# Redesigning a minibinder against a DUF5069 protein

The surface covered by this binder was a helix and its flanking loops on a DUF5069 domain-containing protein from Verrucomicrobiota. Acidic side chains dotted the patch, with alanine, leucine and glutamine between them offering places to pack.

Target sequence: MSQFIAPDLTQRPPRSPRVKLGGYVLLPRLLDKCRALVAGKNGEYRFDGKGMNRHFLNFTGIDEAALQAEVATGKSDSEMLTWIQANARTPREPWEIAQWSNYHLQRGPDSDAETLQHFAEKVAQFSTTREDITTWFDLLDVDDYVSFGGQP

Starting binder, 92 residues: RLRRFIREMRRFERKVEARGGGAGLTPLEREIRALLEIFPGIARPAYSTKMAIEEMPSDDEDLAAKERELAELRRQNAVVYERTDALFDRLP

In silico complex, binder last:
């Protein structure tokens, strides 16, 4: 039996949300968190149907529990991509995936006051001087860096 | 406008922090600080309520009550925002 390979997220962050698999941003990161959860090594990283994880699941129409069960069988990234392509309730053309990924790469907080304040408080936790943390992916990258001893 | 407001708020809070929490604030600066102490107290519950709504099924019987809760918090926050933003315009 092949050993189940999972990242140890108590020792290092998952891949950046900017990393793509099959053109999907967020997906490599989602797989890292899911594998780590299955192996009991997820630390403070969460795999669930909330937050950033929900964006991918909603875009493809893939059920969270089904994805987790498939990851638990030991599939590689490319094998998971094949499974995703075969099982998405909302099949996506490559141009749709590219536009969705570009949208998320550039996405900042919604313009309502509470989301802007939440974003500003999260940024302030990491730096009182950086003004270049403007997107959710920027925030995730900085959070990962700081979580393992980085100085932002 | 709200993004500018958040930047001004962060700049103001950094300046106050650098001076050890408020030594030498003018009356205008003290009023701004007082309002900025109120703003997060409204915005944090509003954000939590927004997230709760996004996770609720569309037919959840409590959805309308949560939406009313969010609307009231947004109304309160808008009052604080408008007063504070007007005061920022008076800073040198």
């Amino acid at each position: 039996m092949s050993q189940f390979i999972a990242p140890d997220l108590t020792q290092r962050p998952p891949r950046s949300p900017r990393v793509k698999l099959g053109g999907y941003v967020l997906l490599p990161r989602l797989l890292d968190k899911c594998r780590a959860l299955v192996a009991g090594k997820n630390g403070e990283y969460r795999f669930d149907g909330k937050g950033m994880n929900r964006h991918f699941l909603n875009f493809t129409g893939i059920d969270e529990a089904a994805l987790q069960a498939e990851v638990a069988t030991g599939k590689s990234d490319s094998e998971m991509l094949t499974w995703i392509q075969a099982n998405a309730r909302t099949p996506r053309e490559p141009w749709e995936i590219a536009q969705w990924s570009n949208y998320h790469l550039q996405r900042g907080p919604d313009s309502d006051a509470e989301t802007l304040q939440h974003f500003a408080e999260k940024v302030a936790q990491f730096s009182t001087t950086r003004e270049d943390i403007t997107t959710w992916f920027d925030l995730l990258d900085v959070d990962d860096y700081v979580s393992f001893g980085g100085q932002p | 406008r709200l993004r500018r407001f958040i930047r001004e708020m962060r700049r103001f809070e950094r300046k106050v922090e650098a001076r050890g929490g408020g030594a030498g604030l003018t009356p205008l600066e003290r009023e701004i600080r007082a309002l900025l102490e109120i703003f997060p107290g409204i915005a944090r519950p509003a954000y939590s309520t927004k997230m709760a709504i996004e996770e609720m099924p569309s037919d959840d019987e409590d959805l309308a009550a949560k939406e009313r809760e969010l609307a009231e918090l947004r109304r309160q926050n808008a009052v604080v925002y408008e007063r504070t933003d007007a005061l920022f315009d008076r800073l040198p």

The binder's first helix lay against target L116 and reached the loop at T128. Its second helix ran past target A113, E114, Q117 and E121, and its third also met E114. Each round made substitutions in the template, meaning the best design so far. All structures and binding effects described here were computed, and none was measured.

Round 1. Scoring placed R14D with A46K far below the template in predicted binding. Binder R14, on the first helix, had hydrogen-bonded to the backbone of target T128, while A46, on the second, had rested against target E114. The variant could not be placed reliably on the target. Aspartate's side chain cannot donate that hydrogen bond, and lysine may have been too long for the alanine's space, but either could have caused the drop.

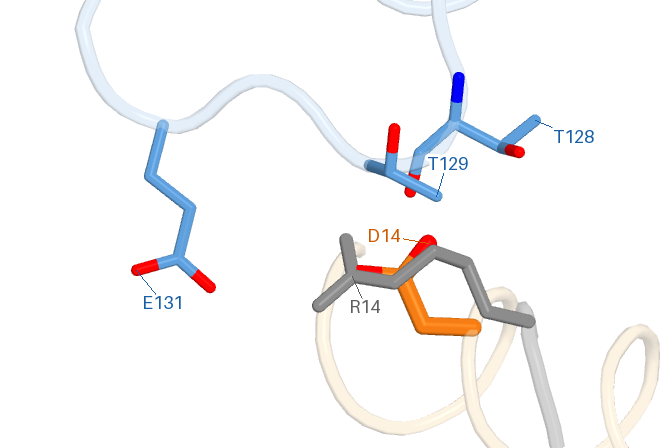
R14D overlaid on the template's pose near target T128, T129 and E131, with the old side chain gray, the new one orange and target residues blue. The close-ups each come from a single predicted structure, whose polar contacts are dashed; only those that persist from model to model count as bonds in the text.

Round 2. The Y47R and E55D variant was predicted to bind far less avidly than the template. On the second helix, Y47 had lain across target E114, T115 and H118, and E55 had touched the target's K50. No dependable pose emerged. Arginine might seem suited to an acidic patch, but it may have been a poor stand-in for the ring, and the shorter aspartate may also have contributed.

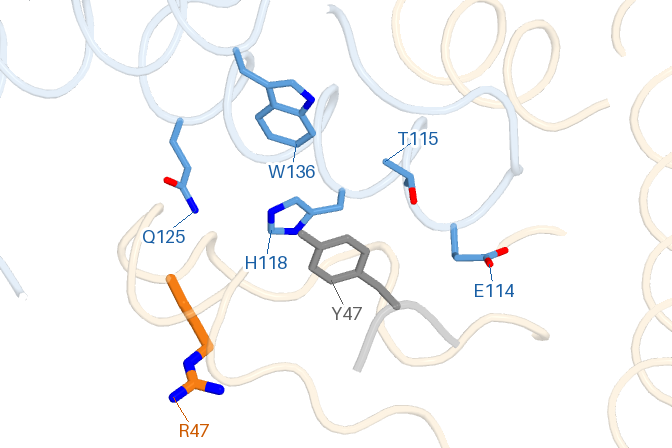
Y47R overlaid on the template's pose, with target E114, T115, H118 and W136.

Round 3. The bottom line on R14M with Y47F was poorer predicted binding. Phenylalanine kept the tyrosine's packing partners, and methionine still touched target T128 but lost the backbone hydrogen bond. Binder R10 also left target A120. The missing bond was a plausible cause, though the tyrosine hydroxyl was removed at the same time.

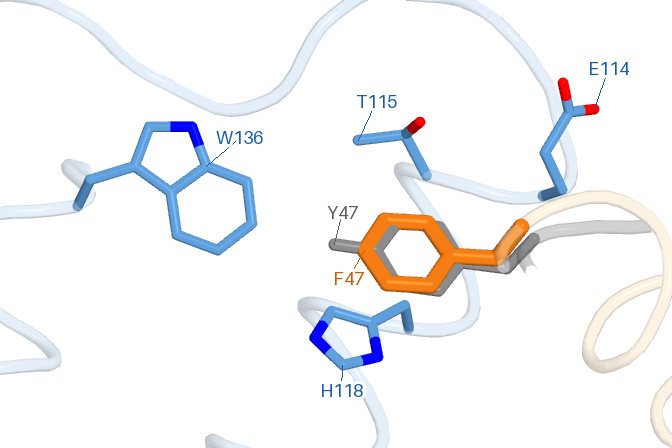
Y47F beside target E114, T115, H118 and W136.

Round 4. Computed binding for F39I with A46G fell far below the template's. On the second helix, F39 had covered target A113 and Q117, and A46 had met target E114. The variant's position was too uncertain to read contacts from. Both substitutions removed packing surface, and glycine tends to loosen a helix, so either may have been costly.

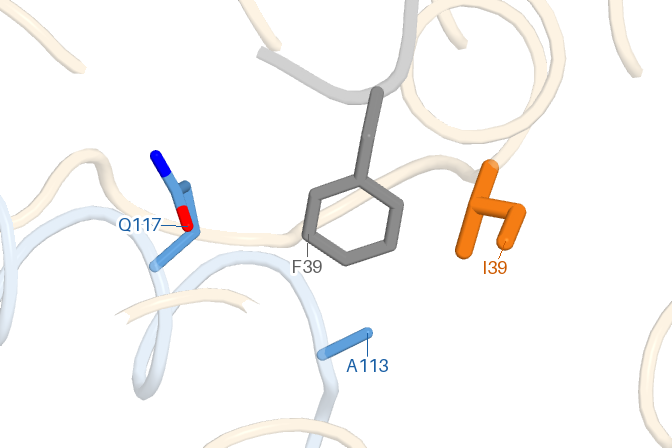
F39I overlaid on the template's pose, next to target A113 and Q117.

Round 5. The R11H and A43H variant was expected to bind about as well as the template, and was not kept. Binder R11, on the first helix, had only grazed target E131, while A43, on the second, had sat against target E114 and Q117. Neither histidine held a lasting contact, and the binder adopted a different pose, so the tie said little about whether histidine fitted the original one.

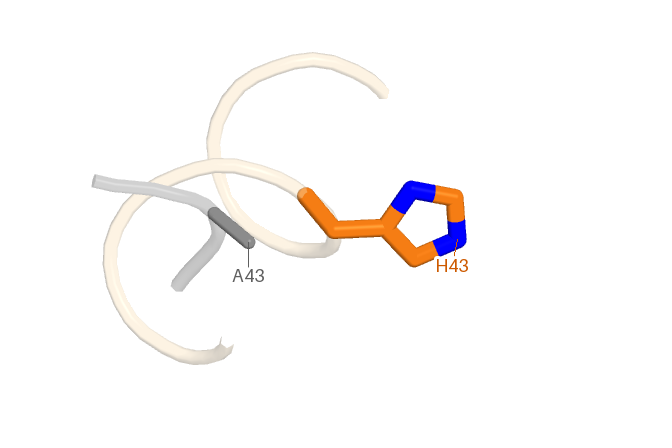
A43H with the old binder overlaid on the new pose and no target residue close enough to draw.

Round 6. For R11L with Y47R, the prediction was much poorer binding. R11 had been marginal to the interface, whereas Y47 had spanned target E114, T115 and H118. The variant had no trustworthy pose. Two variants containing Y47R had now fared this way, which pointed toward the loss of the ring, although that substitution was never tested alone.

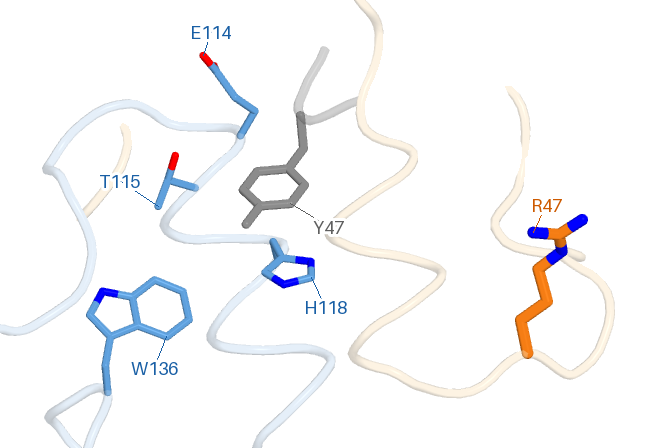
Y47R superimposed on the template's pose among target E114, T115, H118 and W136.

Round 7. Scoring put A43S level with the template in predicted binding, and alanine stayed. Serine kept the contact with target Q117 but not E114. Elsewhere, binder I6 and R14 lost their packing against target L116 and T128, respectively. A small polar side chain appeared acceptable here, without offering an advantage.

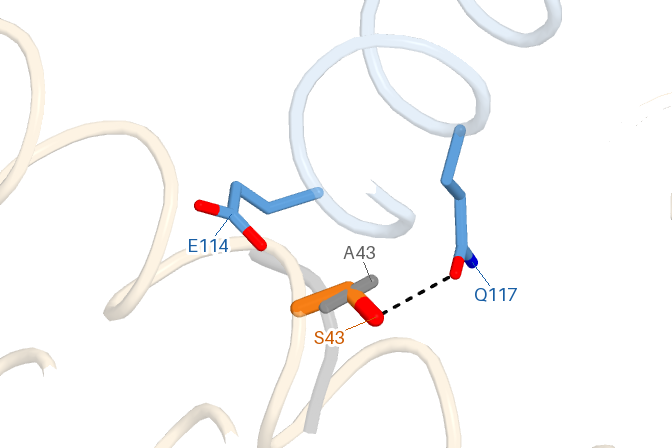
A43S beside target E114 and Q117.

Round 8. The M9Q variant was predicted to bind about as avidly as the template, and was set aside. Both side chains at this first-helix position only brushed target Q117, which may explain why added polarity mattered little. Binder R10 lost its contact with target A120 at no evident cost.

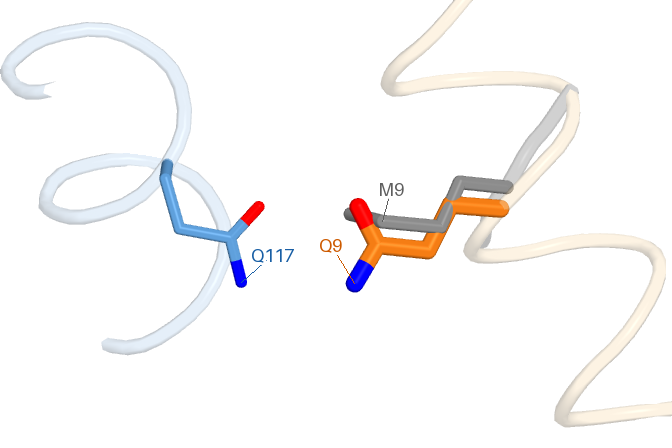
M9Q near target Q117.

Round 9. The verdict on A43F with L70S was much poorer computed binding. Binder A43 had fitted against target E114 and Q117, and L70, on the third helix, had skimmed E114. No reliable arrangement was found for the variant. A phenyl ring may have crowded the interface, or serine may have removed hydrophobic support within the binder.

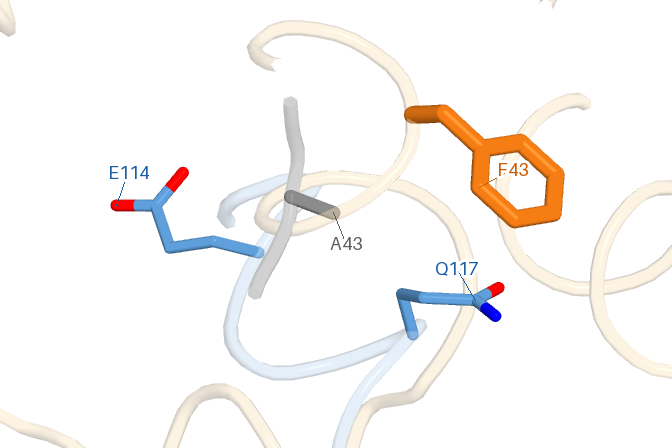
A43F overlaid on the template's pose, with target E114 and Q117.

Round 10. G22V with N77L scored above the template in predicted binding, and both were carried forward. On the third helix, N77 had scarcely reached target A113, whereas leucine packed against it. Leucine suits both a helix and an alanine's methyl group, making this an attractive explanation. Binder loop position 22 made no persistent target contact before or after, but an indirect contribution from valine could not be excluded.

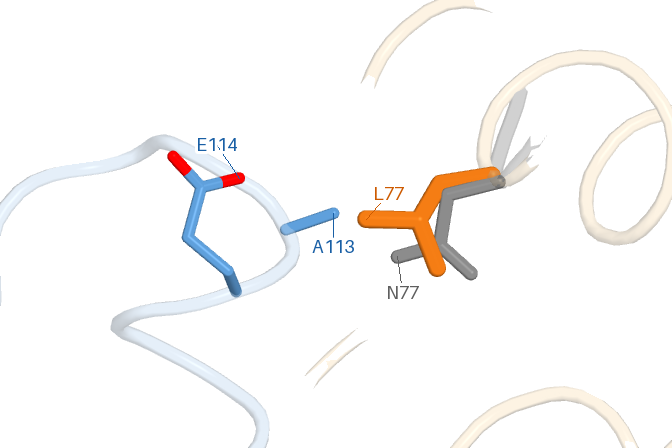
N77L beside target A113 and E114.

Round 11. The I6Y and R74H variant was expected to bind far less avidly than the new template. On the first helix, tyrosine kept the isoleucine's contact with target L116 and added hydrogen bonds to A113 and Q117. On the third, histidine touched and hydrogen-bonded to target E114, but the arginine's salt bridge to it was gone. Nearby contacts shifted too, with binder R3 leaving target L116. The lost charge pair or the tyrosine's bulk may have outweighed the new bonds.

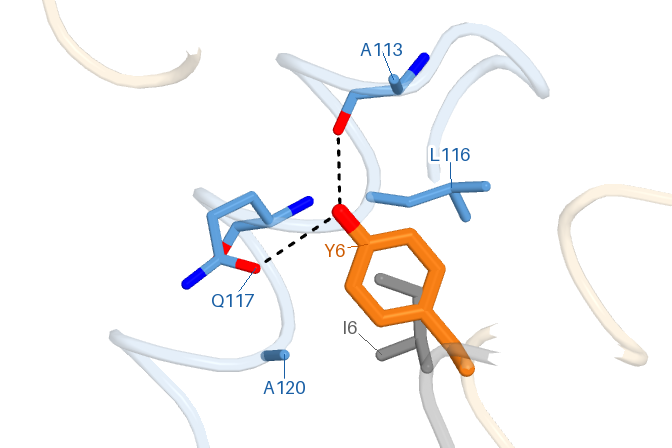
I6Y among target A113, L116, Q117 and A120.

Round 12. The bottom line on P40R was improved predicted binding, and it joined the template. Proline had made only glancing contact with target Q117 and E121. Arginine packed against Q117, and binder M9 now did so too. This substitution came alone and so earned the credit, though the benefit could have come from the packing, from removing a proline from the second helix, or from adding positive charge near an acidic surface.

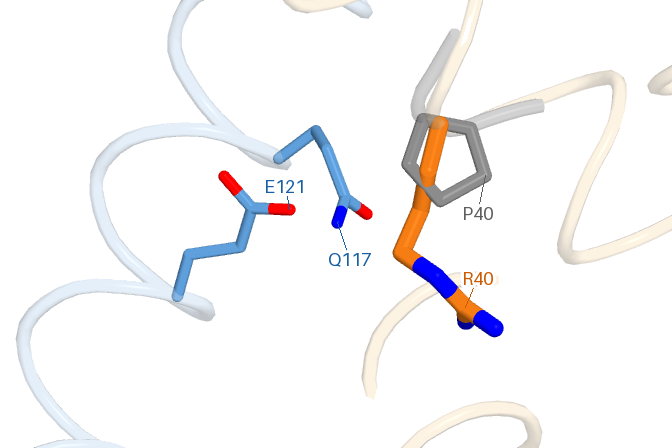
P40R beside target Q117 and E121.

Round 13. Scoring left R3F with R44M level with the template in modelled binding, so neither was kept. On the first helix, phenylalanine preserved R3's packing against target L116 but gave up its hydrogen bond to the backbone of P109. On the second, methionine lost R44's salt bridge to target E121. Those polar contacts looked dispensable, unless a gain from one substitution masked a loss from the other.

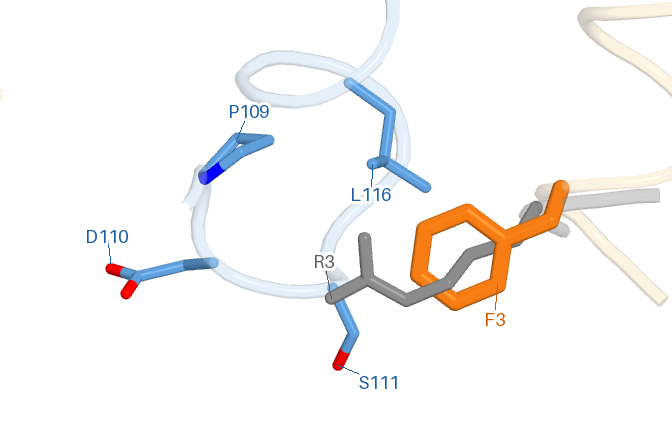
R3F with target P109, D110, S111 and L116.

Round 14. The R3S and R74V variant was predicted to bind much less avidly than the template. Serine lost both target P109 and L116, while valine still touched target E114 but could not pair with its charge. Binder K50 picked up a salt bridge to E114, yet binder L2, M9 and A46 all lost packing contacts. As in round 11, a large drop accompanied the removal of R74, though the small side chain at position 3 may have shared the blame.

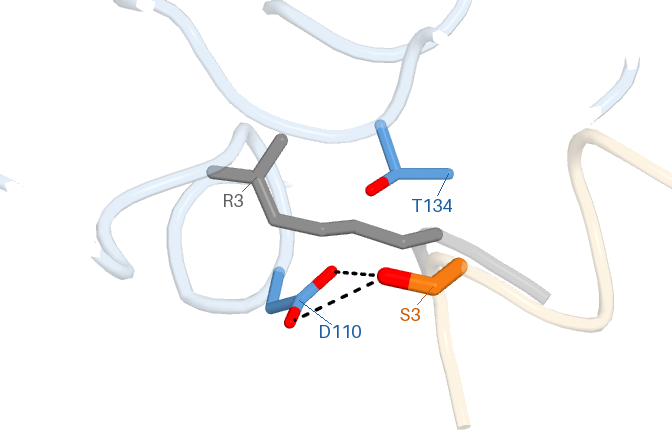
R3S with the old binder overlaid on the new pose, showing target D110 and T134.

Round 15. For L2R with L70F, the computed result was poorer binding. At the start of the first helix, arginine touched target A113 as leucine had, and phenylalanine turned a faint contact with target E114 into fuller packing. Binder K50, however, stopped packing against target D112. These modest shifts did not clearly explain the decline.

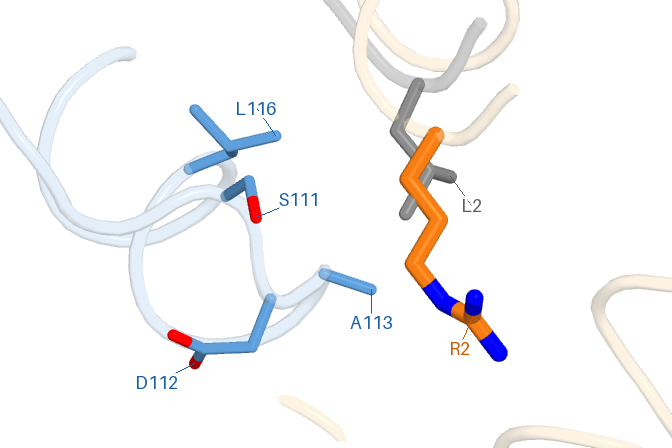
L2R near target S111, D112, A113 and L116.

Round 16. M9I with G24N ranked above the template in predicted binding, and both were adopted. Isoleucine made less contact with target Q117 than methionine had, and binder loop position 24 still had no stable target partner. Elsewhere, binder I6 gained packing against Q117 and binder R10 hydrogen-bonded to the backbone of target T128, while R14 stopped packing there. The first helix may have settled differently, but neither substitution could be credited alone.

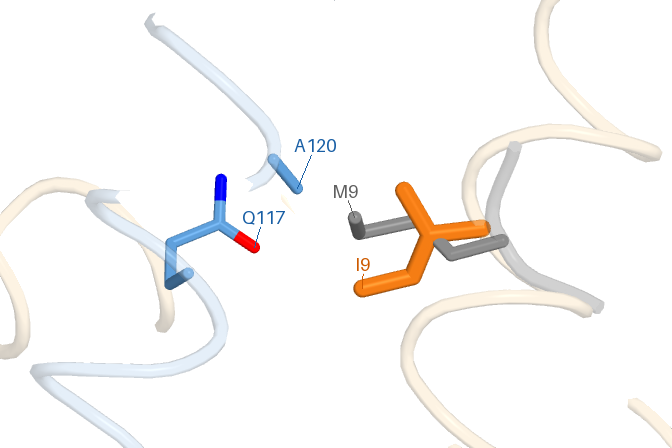
M9I beside target Q117 and A120.

Round 17. The A86P variant was expected to bind about as well as the template, and was not kept. Neither residue engaged the target from this spot late in the third helix. Proline usually disturbs helices, but any disturbance here was presumably too remote to matter.

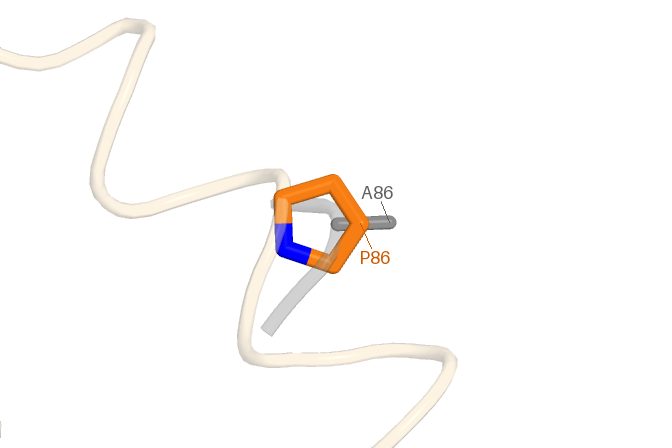
A86P, with no target residue near enough to be shown.

The best design overall came from round 16 and carried M9I, G22V, G24N, P40R and N77L. Its predicted binding was far better than the starting design's, and its interface was modelled with confidence.

Final binder sequence: RLRRFIREIRRFERKVEARGGVANLTPLEREIRALLEIFRGIARPAYSTKMAIEEMPSDDEDLAAKERELAELRRQLAVVYERTDALFDRLP

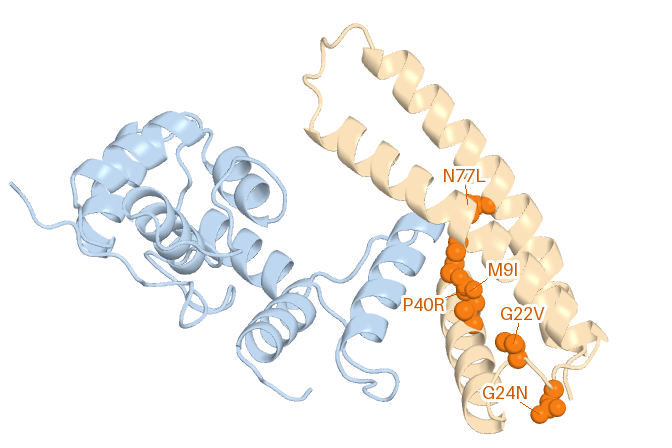
The final complex, with the target pale blue, the binder pale orange and side chains that differ from the start as orange spheres.

Taken together, the predictions favored a binder that met this target's acidic residues with positive charge and packed closely along its helix. In the final model, binder R74 paired with target E114, binder K50 with target D110 and D112, and binder R14 with target E131. Binder R10 and R14 also hydrogen-bonded to the backbone of the target's T128 loop, while binder E54 and E55 paired with target R54. The salt bridge from binder R44 to target E121 appeared more negotiable.

For packing, the predictions favored an aromatic ring at binder position 47 across target E114, T115 and H118, and small residues at 43 and 46. Binder I6, F39 and R40 gathered around target Q117, with arginine at 40 the only improvement isolated to a single substitution. Position 3 seemed to want a side chain large enough to reach target L116, and leucine at 77 and isoleucine at 9 each belonged to a favored pair.

The changes to avoid, all inferred from paired substitutions, were chiefly replacing R74 or R14 and putting arginine at 47. Trimming F39, moving away from alanine at 46, and introducing a large aromatic at 6, 43 or 70 also accompanied weaker predicted binding.